# Mutating a nanobody against a bacterial PIN domain-containing protein

A tryptophan stands out from one helix of the target, a bacterial PIN domain-containing protein, at a site that mixes hydrophobic and charged side chains. The binder is a nanobody (VHH). Every structure and binding outcome here comes from computation rather than experiment.

Target sequence: MNNFPNYVLDTNIFVSALLFKNSQPRQALDKARHQGNILMSQAIWQEIIQVLARPKFEKYVTAIERDLFLGWLAESVNFIEISKTIVACRDAKDDKFLELAVNGDAELIVSGDEDLLILNPFQEIAIVTVRQFLEME

Starting nanobody: EVQLVESGGGLVQPGGSLRLSCAASGGTISNDVMGWFRQAPGKEREFVAAIRVDLSYAAYADSVKGRFTISADNSKNTAYLQMNSLKPEDTAVYYCAKISFGSNYDWGQGTLVTVSS

Numbering runs sequentially along each chain, not by an antibody scheme. At the start, the binder's CDR2 covers that tryptophan, W72, and nearby target L68. Its framework residues F37 and F47 meet target I64, and its CDR3 follows the target from E58 to E65. Each design mutates the baseline, meaning the best nanobody so far.

## 1. A59I

With A59I introduced, the predicted affinity for the target rises sharply. In CDR2, alanine only grazes target L68, whereas isoleucine rests against it, probably burying more of this hydrophobic surface. Binder D32 also gains a salt bridge to target K21, while binder D54 stops packing against that lysine. This design becomes the baseline.

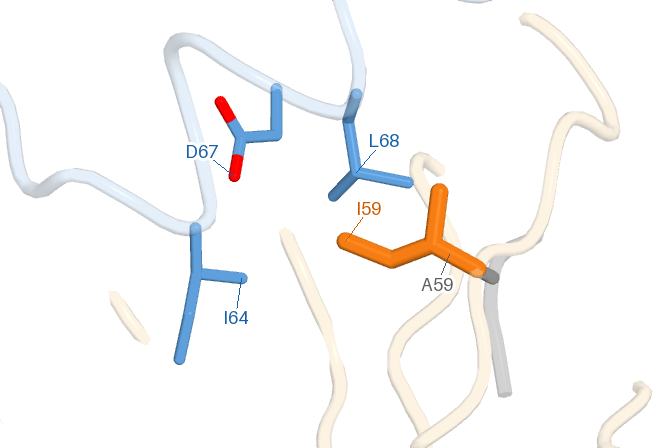
A59I beside target I64, D67 and L68, with the old side chain in gray, the new one in orange and target residues in blue. The close-ups each come from a single predicted structure, whose polar contacts are dashed; the text goes by what most predictions agree on, which may be fewer bonds.

## 2. I59F/S103I

Under I59F/S103I, the modelled interface becomes much weaker. In the baseline, binder I59 contacts target L68, and S103 in CDR3 hydrogen-bonds to the backbone of target E58. The mutant cannot be placed reliably on the target. Phenylalanine may be too bulky, and isoleucine lacks serine's hydroxyl, but the effects cannot be separated. Neither mutation is kept.

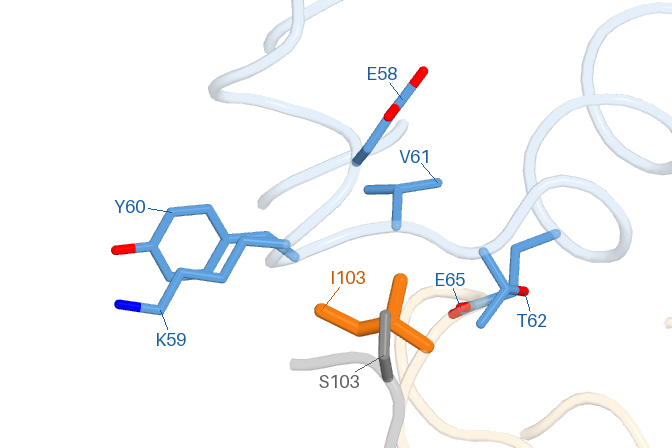
S103I laid onto the earlier pose, with target E58 to T62 and E65.

## 3. D54G

Against the target, D54G makes for a far worse predicted binder. D54 in CDR2 forms a salt bridge with target R26, and without it no dependable binding mode emerges. Glycine removes the charge and may also loosen the loop. The baseline keeps D54.

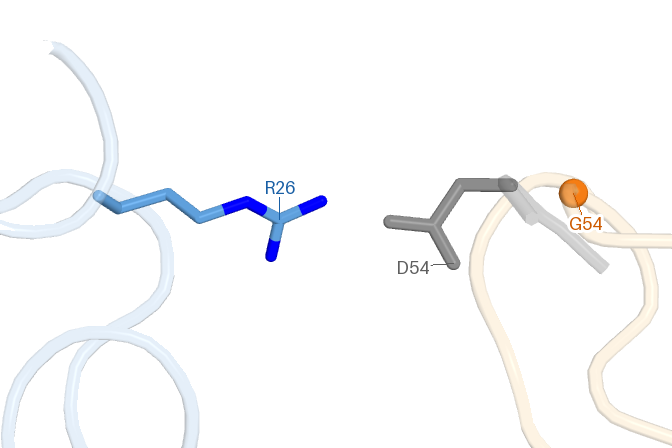
D54G beside target R26.

## 4. R52D

With R52D in place, the computed affinity rises. The CDR2 arginine touches target K21 and L68, but holds its positive charge close to both K21 and R26 of the target. Aspartate keeps the L68 contact and forms a salt bridge with K21, so the gain likely comes from turning repulsion into attraction. Binder D32 loses its own bridge to that lysine, and binder F101 gains contact with target F20. R52D is carried forward.

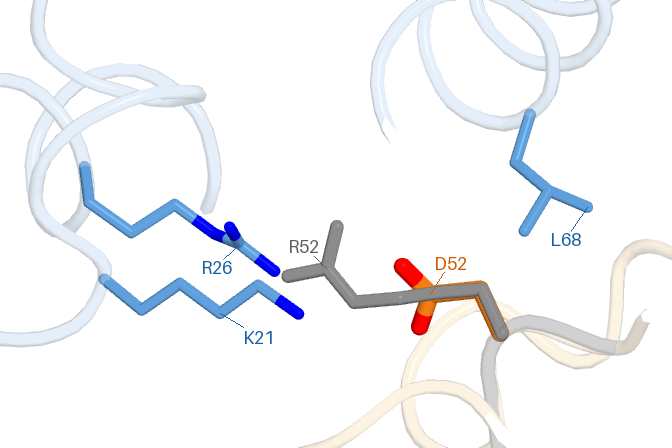
R52D with target K21, R26 and L68.

## 5. I51L/I59M

Under I51L/I59M, the interface is predicted to become stronger. Binder position 51 only brushes target L68 with either side chain. At position 59, isoleucine contacts L68, while the longer, flexible methionine spreads across target I64, D67 and L68. Binder I99 also picks up contact with target T62. Methionine's reach is a plausible cause, though neither CDR2 mutation is tested alone. Both enter the baseline.

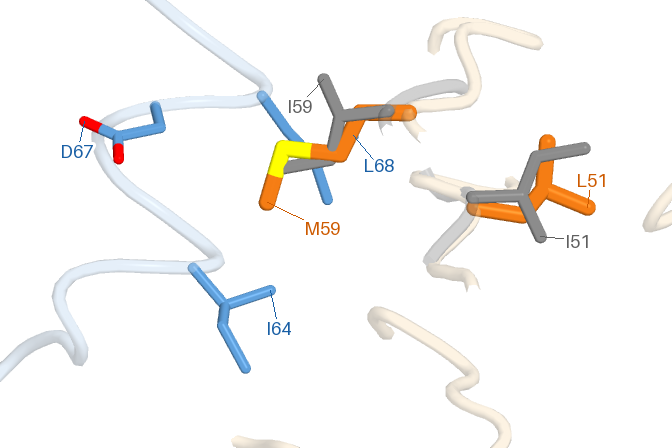
I51L/I59M with target I64, D67 and L68.

## 6. S100N

S100N makes for a worse binder in the prediction. The CDR3 serine lies at the edge of target E65, and asparagine makes only glancing contact with target T62 and E65. The losses fall elsewhere: binder F37 leaves target I64, binder F101 leaves target F20, and binder G102 loses its backbone hydrogen bond to target Y60. The larger side chain may disturb the loop's shape. S100 stays.

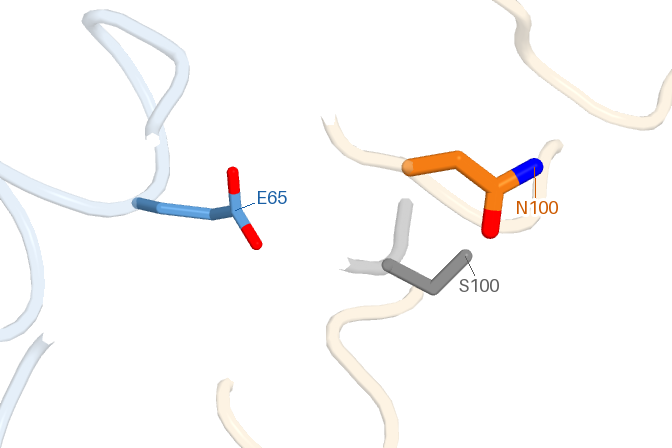
S100N beside target E65.

## 7. L55K/S103F

With L55K/S103F introduced, the expected affinity falls steeply. In the baseline, L55 of CDR2 lies against target F69 and W72, and binder S103 hydrogen-bonds to the target backbone at E58, Y60 and V61. The mutant has no trustworthy placement. A charge facing aromatic rings and a bulky ring replacing a hydroxyl could each contribute. Both mutations are dropped.

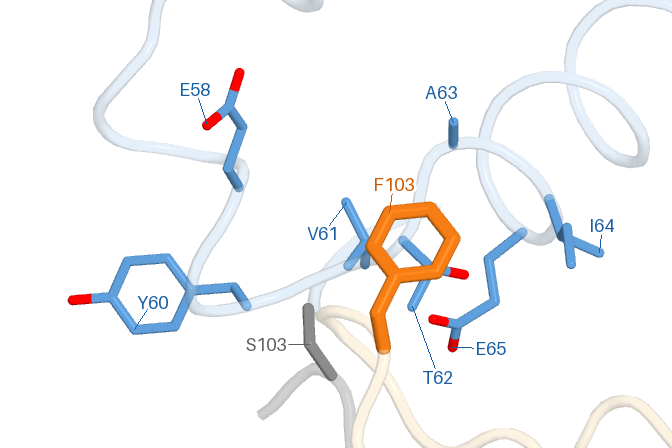
S103F laid onto the earlier pose, with target E58 and Y60 to E65.

## 8. D52Y/L55D

Under D52Y/L55D, the computed interface weakens. The nanobody shifts, and its Y52 lies against target L68 and W72 without the former salt bridge to target K21. Binder D55 pairs with target R33, and both touches and hydrogen-bonds to W72. Binder A50 and F101 gain contacts, but binder N31 loses its hydrogen bond to K21, and binder V33 leaves target E65 and L68. The new interactions apparently do not repay the lost ones, and the baseline stands.

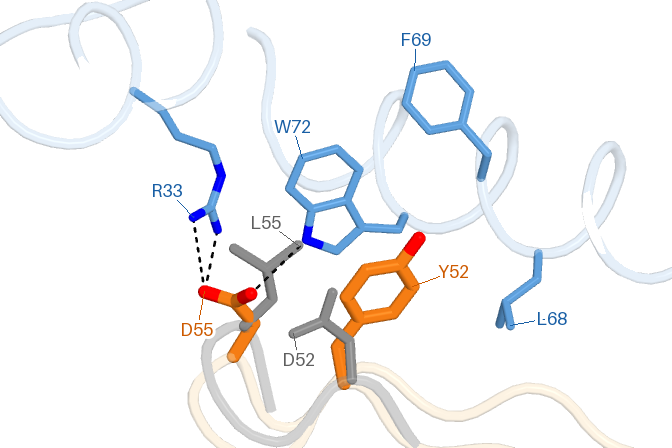
D52Y/L55D with target R33, L68, F69 and W72, the old binder laid onto the new pose.

## 9. Y57K

Against the target, Y57K is predicted to make a much poorer binder. This CDR2 tyrosine covers target L68, G71, W72 and E75, and hydrogen-bonds to E75 and the G71 backbone. Lysine could in principle pair with E75, yet the mutant finds no convincing position. The broad ring and its hydroxyl probably matter more than an opposite charge. Y57 is retained.

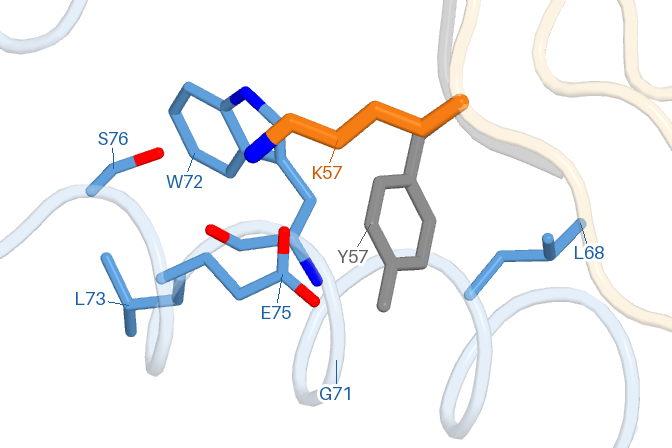
Y57K laid onto the earlier pose, with target L68, G71, W72, L73, E75 and S76.

## 10. A50I

With A50I, the modelled affinity drops sharply. The CDR2 alanine scarcely reaches target I64 and L68, and isoleucine contacts both. However, binder M59 loses I64, binder V33 loses target E65, and the salt bridge from binder D54 to target R26 breaks. The added bulk may act as a wedge, displacing neighbours that already fit. A50 stays.

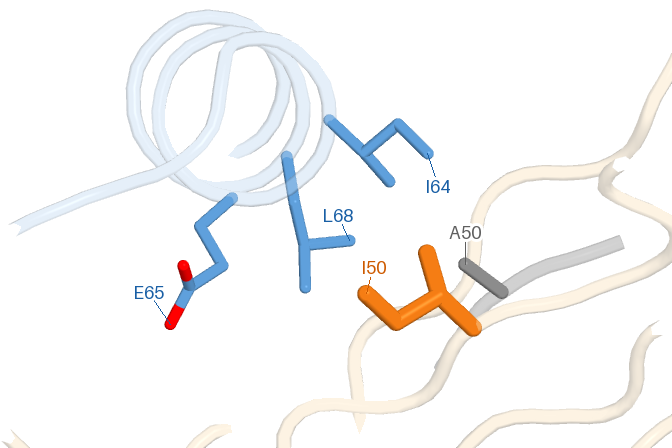
A50I with target I64, E65 and L68.

## 11. D52E

Under D52E, the predicted interface becomes far weaker. Glutamate keeps both the salt bridge to target K21 and the contact with target L68, so the local contacts do not explain the result. In CDR3, I99 and Y105 lose target T62, and S103 loses its hydrogen bond to target E58. The extra methylene may nudge the nanobody out of register. D52 is kept.

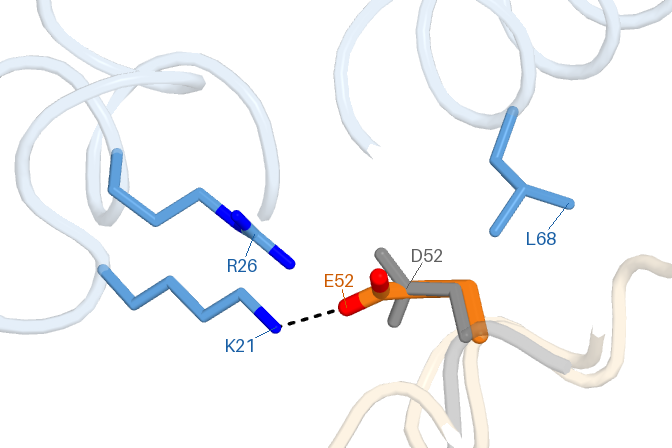
D52E with target K21, R26 and L68.

## 12. S103M

S103M makes for a worse modelled binder. Methionine lies against target K59 and T62, but gives up serine's hydrogen bonds to the target backbone at E58, Y60 and V61. This stretch of backbone seems to suit a small polar partner, which also fits the paired mutations in designs 2 and 7. S103 remains.

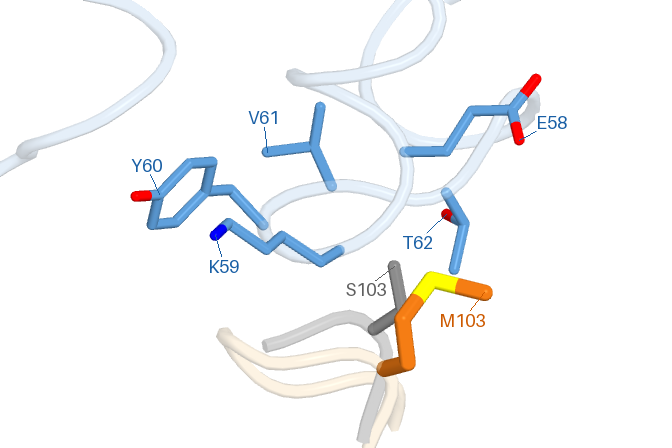
S103M with target E58 to T62.

## 13. N31Y

With N31Y introduced in CDR1, the predicted affinity falls. The hydrogen bond to target K21 uses the binder's backbone and survives. Elsewhere, binder D52 loses target L68, binder F101 loses target F20, and binder G102 no longer bonds to target Y60. The cost of the large ring therefore appears indirect. The mutation is not kept.

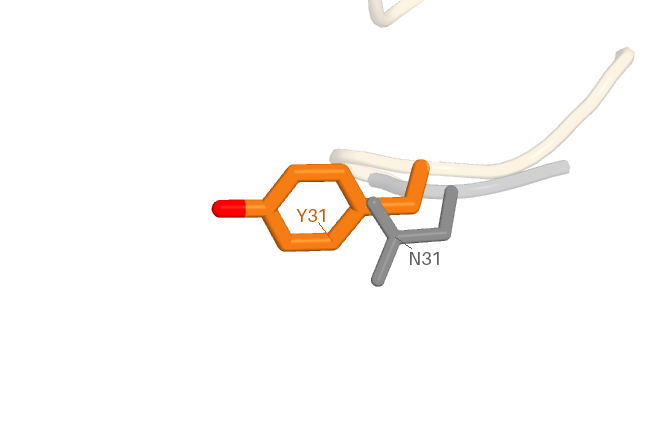
N31Y, with no target residue close enough to be drawn.

## 14. L55I/S100R

Under L55I/S100R, the interface is expected to become much weaker. Isoleucine keeps leucine's contact with target W72 but not with F69, and arginine only skims target T62 and E65. Binder F37, D52 and F101 lose their contacts with target I64, L68 and F20, respectively. The F37 and F101 losses echo S100N, although either mutation could be responsible here. Both are discarded.

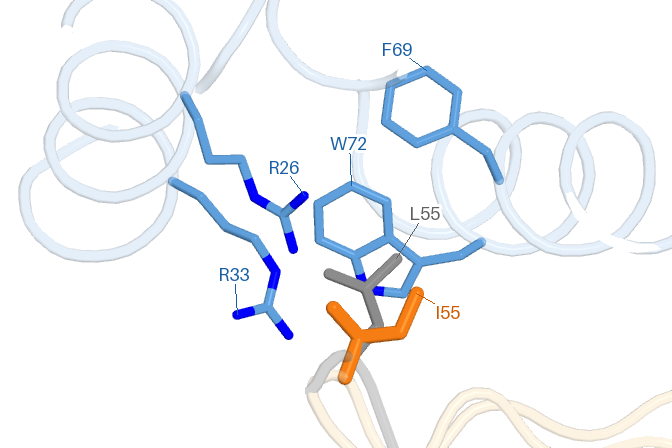
L55I with target R26, R33, F69 and W72.

## 15. L55V

Against the target, L55V makes for a weaker predicted binder. Valine touches target W72 but no longer F69, suggesting that leucine's length and more distant branch point help it span the pair. Binder A50 gains contact with target L68 as binder D52 loses it, and binder N31 loses its hydrogen bond to target K21. L55 stays.

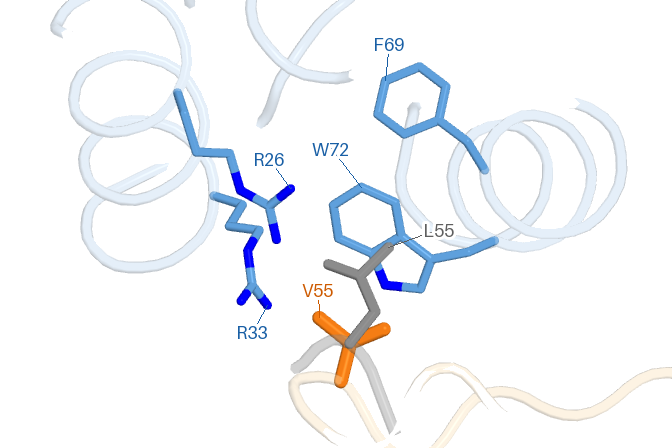
L55V with target R26, R33, F69 and W72.

## 16. Y105L

With Y105L introduced, the computed affinity falls a long way. The CDR3 tyrosine rests on target T62, whereas leucine holds no consistent contact with the target. Binder F101 also loses target F20, and binder S103 loses its bond to target E58, so the ring may help brace the whole loop. The baseline is unchanged.

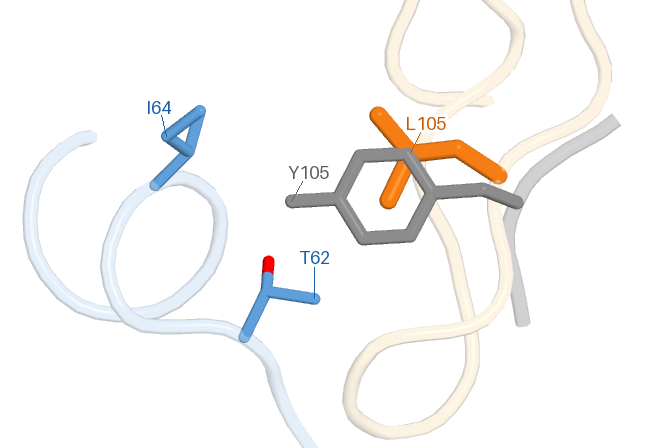
Y105L with target T62 and I64.

## What this target wants from a binder

The best design overall is design 5, which carries I51L/R52D/A59M relative to the start. It is predicted to bind far better than the starting nanobody, and its interface is modelled with confidence.

Final nanobody: EVQLVESGGGLVQPGGSLRLSCAASGGTISNDVMGWFRQAPGKEREFVAALDVDLSYAMYADSVKGRFTISADNSKNTAYLQMNSLKPEDTAVYYCAKISFGSNYDWGQGTLVTVSS

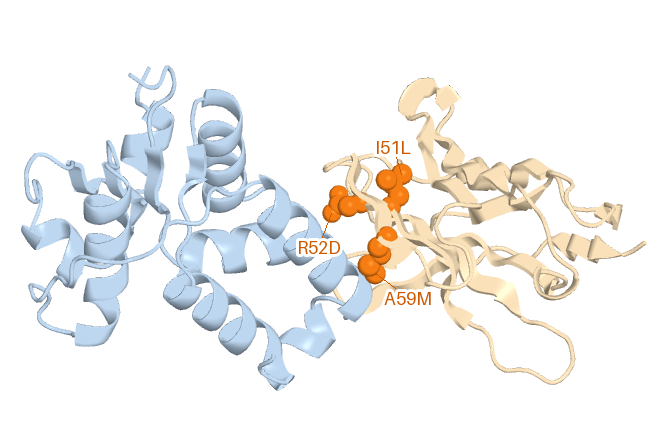
The whole final complex, with the target in pale blue, the binder in pale orange and the side chains changed by I51L/R52D/A59M as orange spheres.

The predictions favor close-fitting hydrophobic cover along the target helix from I64 to W72. On the binder, that means F37 and F47 against I64, a long aliphatic side chain such as methionine at 59 over L68, leucine at 55 across F69 and W72, and tyrosine at 57 reaching to E75. Opposite target K21 and R26, they favor aspartates at binder positions 52 and 54. In CDR3, they favor keeping G102 and S103 bonded to the target backbone around Y60, with F101 on target F20 and Y105 on target T62.

The predictions disfavor added bulk at binder positions 31, 50, 100 and 103, a shorter side chain at 55, and loss of the acid at 54 or the tyrosines at 57 and 105. At 52, both arginine and the longer glutamate fare worse than aspartate. A new local contact is not enough in these models, so each mutation is best judged by what it preserves across the rest of the interface.